Interviewer: What surface of the target does the binder cover?

Designer: A mostly helical patch of the bacterial CRISPR-associated endoribonuclease Cas2, where lysines and arginines surround a few hydrophobic side chains. All structures and binding outcomes here come from computation, not from laboratory measurement.

Interviewer: The target sequence is: MLYVVVYDLPDNRRRTKLAKVLLAFGDRVQESVFECDLSDAAELARMVKQIERRICVDKGDAVRIYRLCATCVNEALVLGGTSLAQDPELIIV

The starting design, a 92-residue minibinder, is: MSFKEKLVKALSKEIKKKGKIDDIEVEFEWKGKEFVAFLEKDGDNYYFTLFAPGVKGNMVEKEVPIEEISKKEKNILKIFSELGEELLKKLQ

Structure prediction before any mutation:
Amino acid sequence: MLYVVVYDLPDNRRRTKLAKVLLAFGDRVQESVFECDLSDAAELARMVKQIERRICVDKGDAVRIYRLCATCVNEALVLGGTSLAQDPELIIV
Amino acid sequence: MSFKEKLVKALSKEIKKKGKIDDIEVEFEWKGKEFVAFLEKDGDNYYFTLFAPGVKGNMVEKEVPIEEISKKEKNILKIFSELGEELLKKLQ
Repeated sequence: MLYVVVYDLPDNRRRTKLAKVLLAFGDRVQESVFECDLSDAAELARMVKQIERRICVDKGDAVRIYRLCATCVNEALVLGGTSLAQDPELIIV
Repeated sequence: MSFKEKLVKALSKEIKKKGKIDDIEVEFEWKGKEFVAFLEKDGDNYYFTLFAPGVKGNMVEKEVPIEEISKKEKNILKIFSELGEELLKKLQ
């Protein structure tokens, strides 16, 4: 199942650390956007736990995680940049 | 140099540089692949994390109550060495 992780961390150190962690779960498709193709609920729970450990909500850190069903992934539009994480990387110009 | 030796060397250097173990982050390379280790203290626990960025599903972690860790660097390095063995098994 594909998960889109979008984050906004004002602190550079926390933001950089979170991005490194997210590379263990998915691909960085934009500056603060990851696409994580997770195989089961245990992997999702592990990713959420790791994210929670790296953010400080009291300091304005925020993360949104959107789950995309197969139909939604098939209908997604990618204009430029990197293709969806479930496909081979392609340049769309 | 073995994976364990690379990991231990990087951790020892950073621990000595900071003079404390509360927030340690190291990066090192082994066989052309990058690895990251975190040692983090939060409340009553130490959190150990070891992974290779860009390789999905190869993260190992351990949570240890602060009371169970002596202040000796050797105990921290032993825990990371065990995590290193676990990570390498996942990479096969």

How do they meet?

Designer: Binder strands lay Phe38 and Phe51 against target Val21, while acidic side chains pair with the surrounding positive charges. A binder loop forms backbone hydrogen bonds with target Leu23 and Ala24. Each trial is compared with the reference, the best design so far, and substitutions are always in the binder.

Interviewer: What happens in the first trial, glutamate 25 to aspartate with glutamate 27 to isoleucine?

Designer: Predicted affinity is essentially unchanged, so the reference stays. Both strand positions give up salt bridges to target Lys20. Asp25 only grazes the target, but Ile27 rests against that lysine, perhaps compensating.

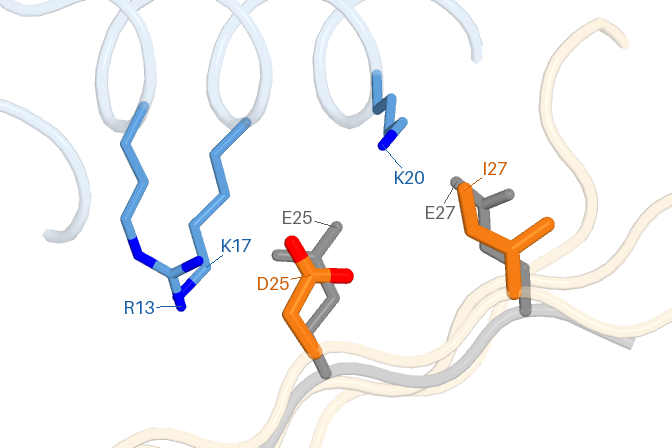
Glutamate 25 to aspartate and glutamate 27 to isoleucine near target Arg13, Lys17 and Lys20, with old side chains gray, new ones orange and target residues blue. These views use one predicted model apiece and draw its polar contacts as dashes; the text follows the consensus of the predictions, so the two can differ.

Interviewer: And proline 53 to alanine with methionine 59 to glutamine?

Designer: Together they are predicted to diminish binding sharply. In the reference loop, Pro53 lies against target Leu23, and Met59 against Phe25 and Gln50. The variant cannot be placed reliably on the target, so its contacts offer no explanation.

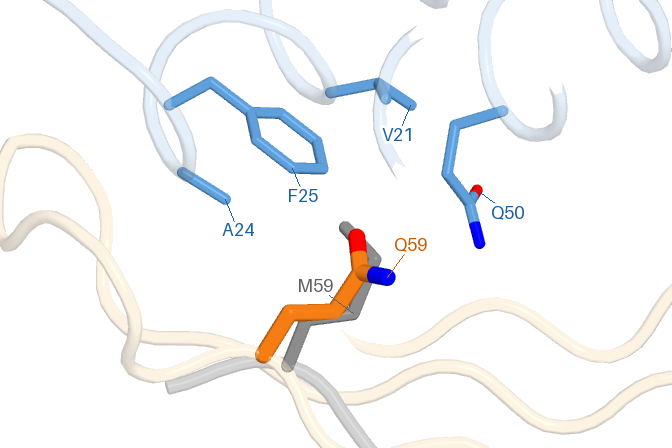
Methionine 59 to glutamine, with target Val21, Ala24, Phe25 and Gln50.

Interviewer: What about glutamate 40 to methionine?

Designer: Predicted affinity decreases. This strand position trades salt bridges with target Lys17 and Arg54 for contact with Arg53, and binder Asp23 loses its salt bridges too. A neutral side chain probably suits these positive surroundings less well.

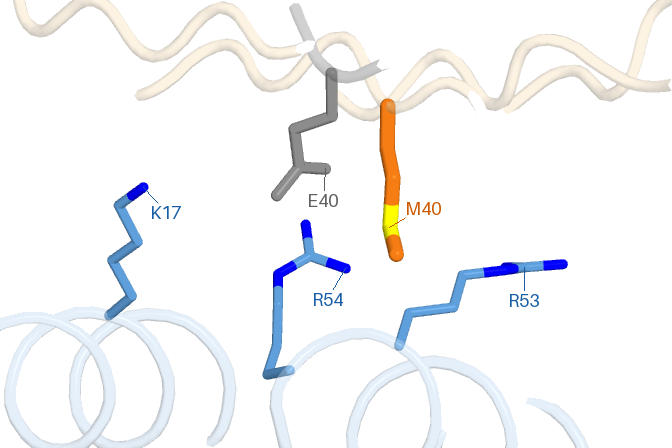
Glutamate 40 to methionine, with target Lys17, Arg53 and Arg54.

Interviewer: How does phenylalanine 38 to tryptophan fare, alongside asparagine 58 to serine?

Designer: The calculation favors the pair, which becomes the reference. Trp38 keeps the contacts with target Lys17, Val21 and Arg54 and adds Lys20, while Ser58, in the loop, just brushes Ala24. Nearby salt bridges rearrange, with binder Glu40 gaining target Arg53. The broader ring plausibly covers more surface, though neither substitution is isolated.

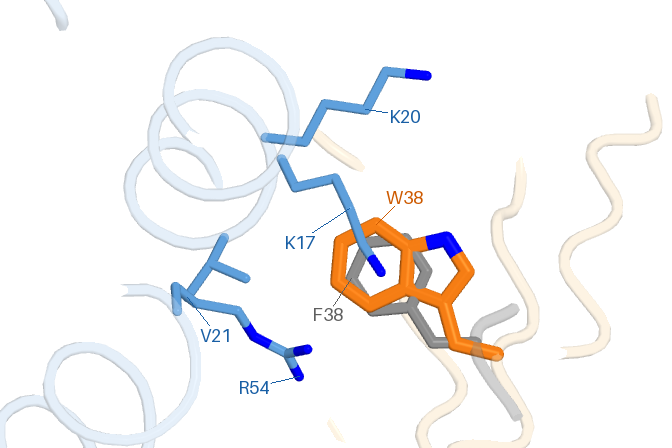
Phenylalanine 38 to tryptophan, with target Lys17, Lys20, Val21 and Arg54.

Interviewer: Take glutamate 25 to leucine and glutamate 34 to aspartate.

Designer: They are disfavored by the calculation. Glu25 in this reference pairs with target Arg13 and Lys17, which uncharged leucine cannot do. Position 34, on the neighboring strand, loses only a faint contact with Lys20, so the missing charge seems the likelier cause.

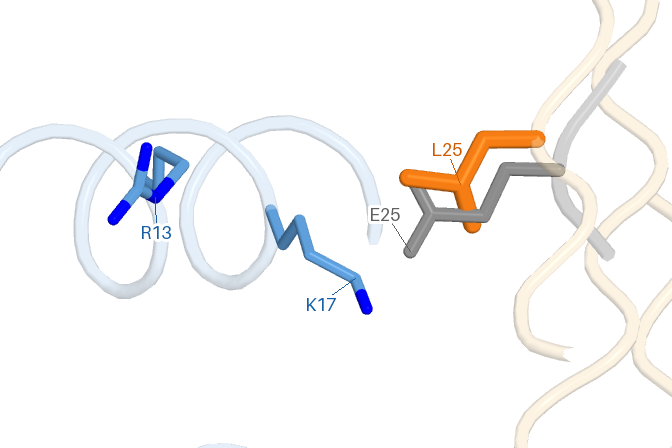
Glutamate 25 to leucine, with target Arg13 and Lys17.

Interviewer: What does valine 55 to tryptophan do?

Designer: It leaves predicted binding about level and is not kept. Either side chain at this loop position merely skims target Leu23 and Ala24, so the added bulk apparently finds nothing to fill.

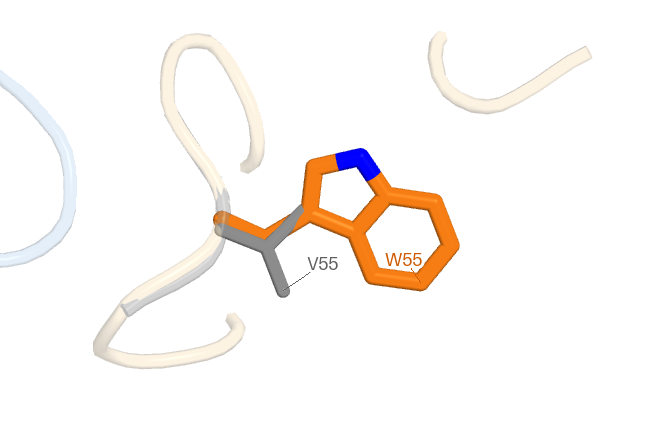
Valine 55 to tryptophan, with no target residue near enough to draw.

Interviewer: And threonine 49 to valine with glutamate 61 to asparagine?

Designer: That combination is predicted to diminish binding. Thr49 sits lightly against target Gln50, Arg53 and Arg54, whereas valine makes no lasting contact. Asn61 loses the glutamate's hydrogen bond to Gln50. Either strand substitution could weaken the fit to this polar helix.

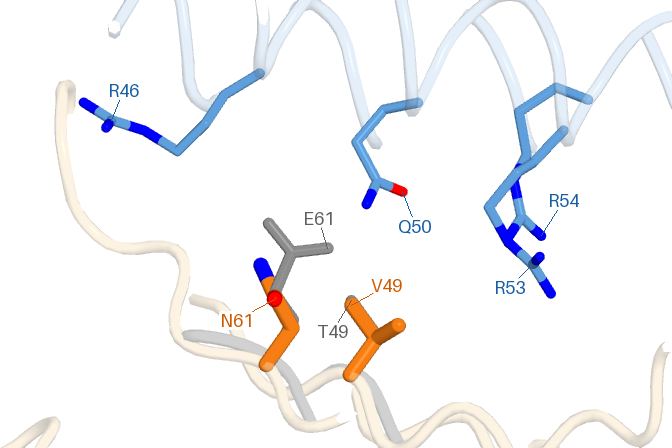
Glutamate 61 to asparagine and threonine 49 to valine, with target Arg46, Gln50, Arg53 and Arg54.

Interviewer: What comes of glutamate 34 to alanine plus glutamate 63 to aspartate?

Designer: The calculation has no real preference, and the reference stands. Ala34 drops a marginal contact with target Lys20. Position 63 moves from grazing Lys49 to a salt bridge with Arg53, but binder Glu40 loses that same partner, so the changes may cancel.

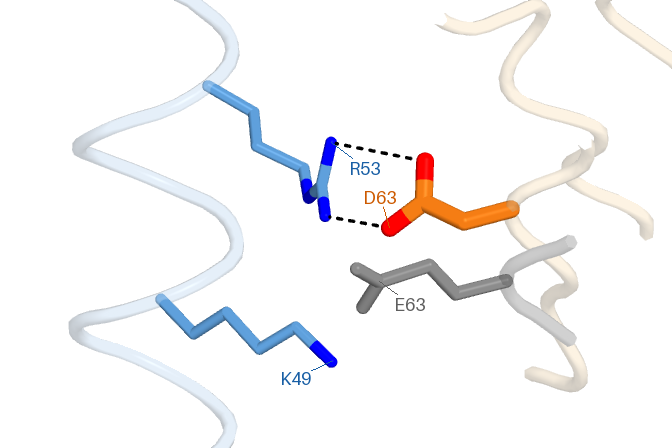
Glutamate 63 to aspartate, with target Lys49 and Arg53.

Interviewer: What about methionine 59 to alanine?

Designer: It is predicted to boost binding and is carried forward. Methionine touches target Val21, Ala24, Phe25 and Gln50, and alanine keeps just Phe25. Yet binder Phe51 now reaches Ala24, Pro53 reaches Lys20, and Thr49 hydrogen-bonds to Gln50, although Trp38 loses Lys20. The smaller side chain may let its neighbors settle closer.

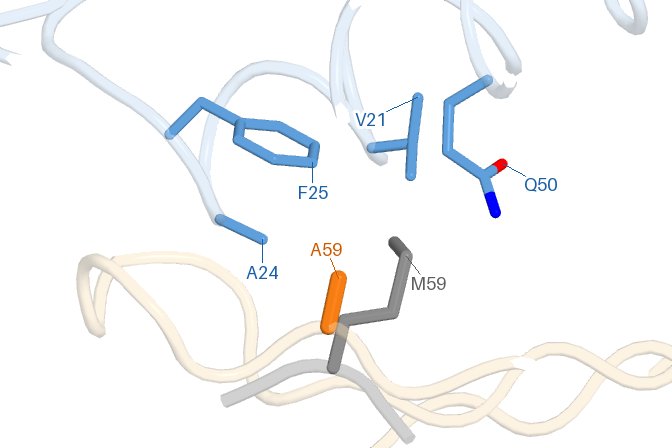
Methionine 59 to alanine, with target Val21, Ala24, Phe25 and Gln50.

Interviewer: Then alanine 59 to leucine, with glutamate 63 to phenylalanine?

Designer: Here predicted affinity decreases. Leu59 meets target Gln50 instead of Phe25, and binder Thr49 loses its hydrogen bond, while Phe63 leans on target Arg53. That fits a preference for little bulk at 59, but Phe63 may share responsibility.

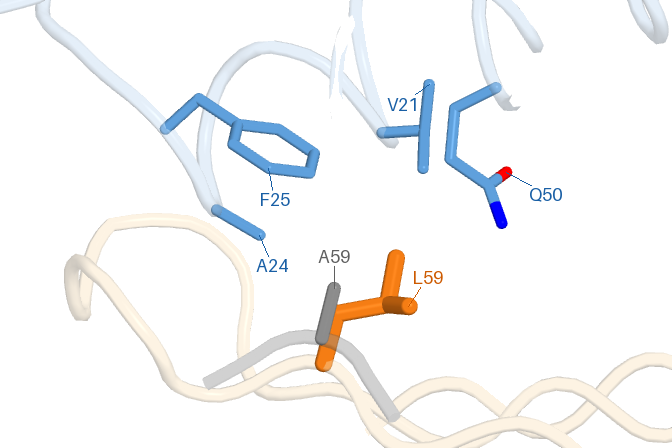
Alanine 59 to leucine, with target Val21, Ala24, Phe25 and Gln50.

Interviewer: How about glycine 57 to phenylalanine?

Designer: The calculation disfavors it. The backbone hydrogen bond to target Ala24 survives and the ring reaches Glu43, but binder Lys56 loses contact with target Gly26. Glycine may allow a loop shape that a large residue strains.

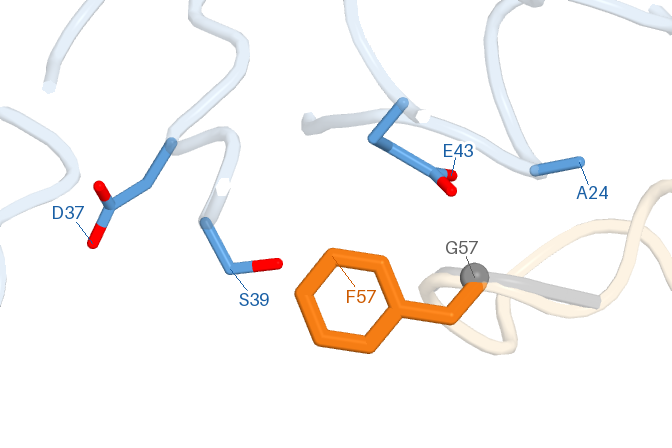
Glycine 57 to phenylalanine, with target Ala24, Asp37, Ser39 and Glu43.

Interviewer: And alanine 52 to valine with glutamate 61 to isoleucine?

Designer: These are predicted to diminish binding. Loop position 52 has only slight contact either way. Ile61 still lies against target Lys49 and Gln50, but without the glutamate's salt bridge and hydrogen bond, which suggests that shape alone is insufficient there.

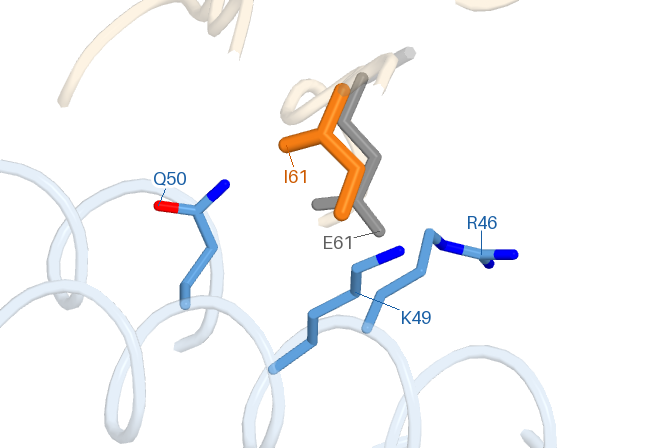
Glutamate 61 to isoleucine, with target Arg46, Lys49 and Gln50.

Interviewer: What happens with phenylalanine 51 to methionine?

Designer: Predicted affinity decreases steeply. Methionine retains target Lys20 and Val21 but not Ala24. Binder Ala59 also loses target Phe25, and Thr49 switches its hydrogen bond from Gln50 to Arg54. The flat, rigid ring probably organizes this hydrophobic center better than a flexible chain.

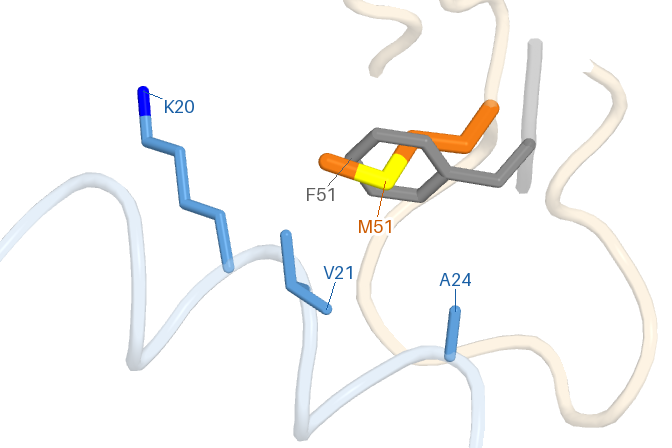
Phenylalanine 51 to methionine, with target Lys20, Val21 and Ala24.

Interviewer: What of phenylalanine 3 to leucine with glutamate 61 to aspartate?

Designer: Predicted affinity increases, making this the reference. Position 3, in the first helix, stays clear of the target. Asp61 gives up the hydrogen bond to target Gln50 but forms salt bridges with Arg46 as well as Lys49, and binder Lys90 pairs with target Glu43. The shorter acid looks better placed, though Leu3 could contribute indirectly.

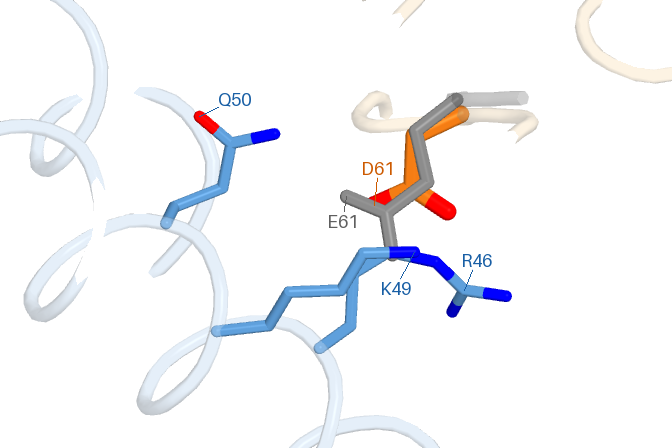
Glutamate 61 to aspartate, with target Arg46, Lys49 and Gln50.

Interviewer: And phenylalanine 51 to leucine with aspartate 61 to glutamine?

Designer: The pair is disfavored by the calculation. Leu51 holds target Val21 but loses Lys20 and Ala24. Neutral Gln61 rests against Gln50, abandoning the salt bridges to Arg46 and Lys49. Either loss could account for it.

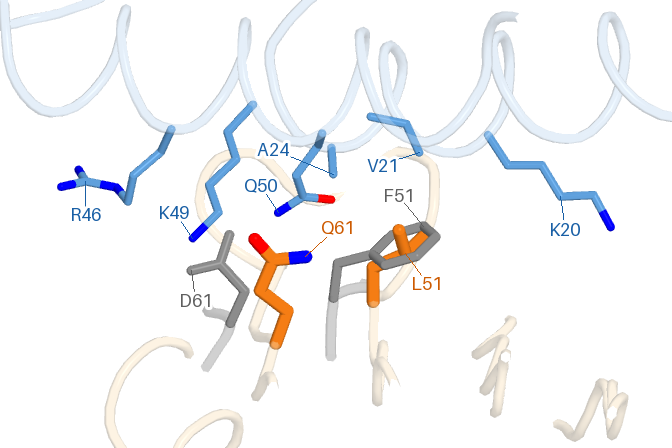
Phenylalanine 51 to leucine and aspartate 61 to glutamine, with target Lys20, Val21, Ala24, Arg46, Lys49 and Gln50.

Interviewer: How do tryptophan 38 to tyrosine and valine 55 to phenylalanine fare?

Designer: They are predicted to diminish binding greatly. Where tryptophan presses against target Lys17, Val21 and Arg54, tyrosine makes only glancing contacts, and Phe55 has no lasting ones. Since position 55 tolerates tryptophan, the smaller, more polar ring at 38 is the stronger suspect.

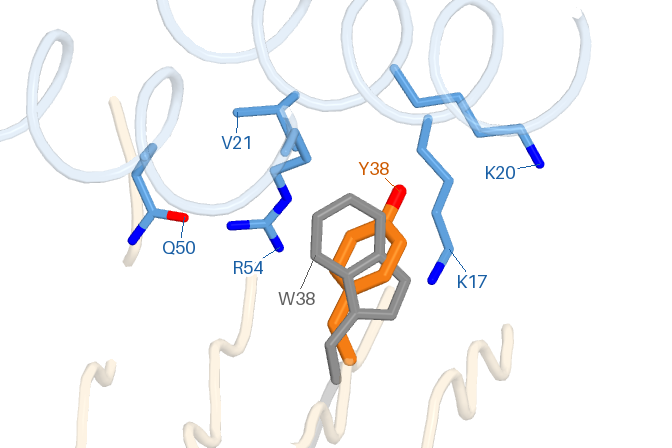
Tryptophan 38 to tyrosine, with target Lys17, Lys20, Val21, Gln50 and Arg54.

Interviewer: What about glutamate 27 to lysine?

Designer: Predicted affinity hardly moves, and the reference is unchanged. A salt bridge with target Lys20 gives way to neighboring like charges, but binder Glu25 shifts from Lys17 to Lys20, possibly offsetting the cost.

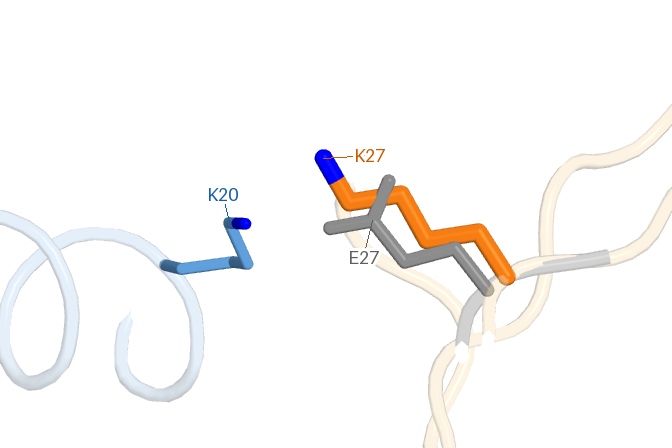
Glutamate 27 to lysine, with target Lys20.

Interviewer: Which design is best overall?

Designer: The one carrying Leu3, Trp38, Ser58, Ala59 and Asp61. It is strongly favored over the start, and its interface is predicted with confidence.

Its sequence is: MSLKEKLVKALSKEIKKKGKIDDIEVEFEWKGKEFVAWLEKDGDNYYFTLFAPGVKGSAVDKEVPIEEISKKEKNILKIFSELGEELLKKLQ

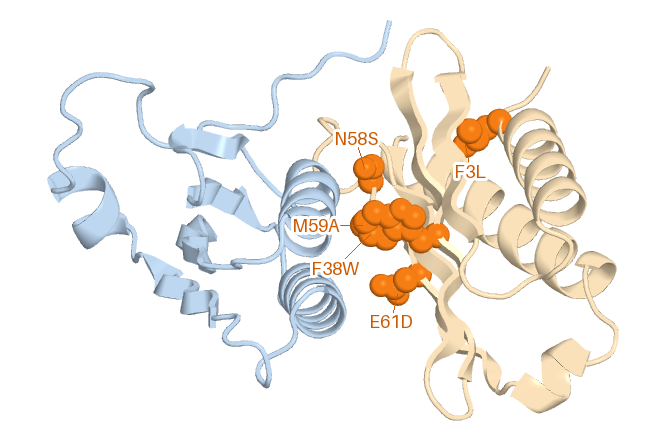
The final complex, with the target pale blue, the binder pale orange and side chains that differ from the start as orange spheres.

Interviewer: So what does this target want from a binder?

Designer: The predictions favor an aromatic center, with binder Trp38 and Phe51 covering target Val21 and its neighbors. They favor a compact loop, with Gly57 hydrogen-bonded to target Ala24 and a small Ala59 beside Phe25. Around these they favor acids: Glu40 facing target Lys17, Arg53 and Arg54, probably Asp61 facing Arg46 and Lys49, and perhaps an acid at 25. Position 27 appears forgiving, and bulk at 55 brings no gain. They argue against replacing the central rings, crowding positions 57 and 59, or neutralizing the acids at 40 and 61, though the evidence at 61 comes entirely from paired substitutions.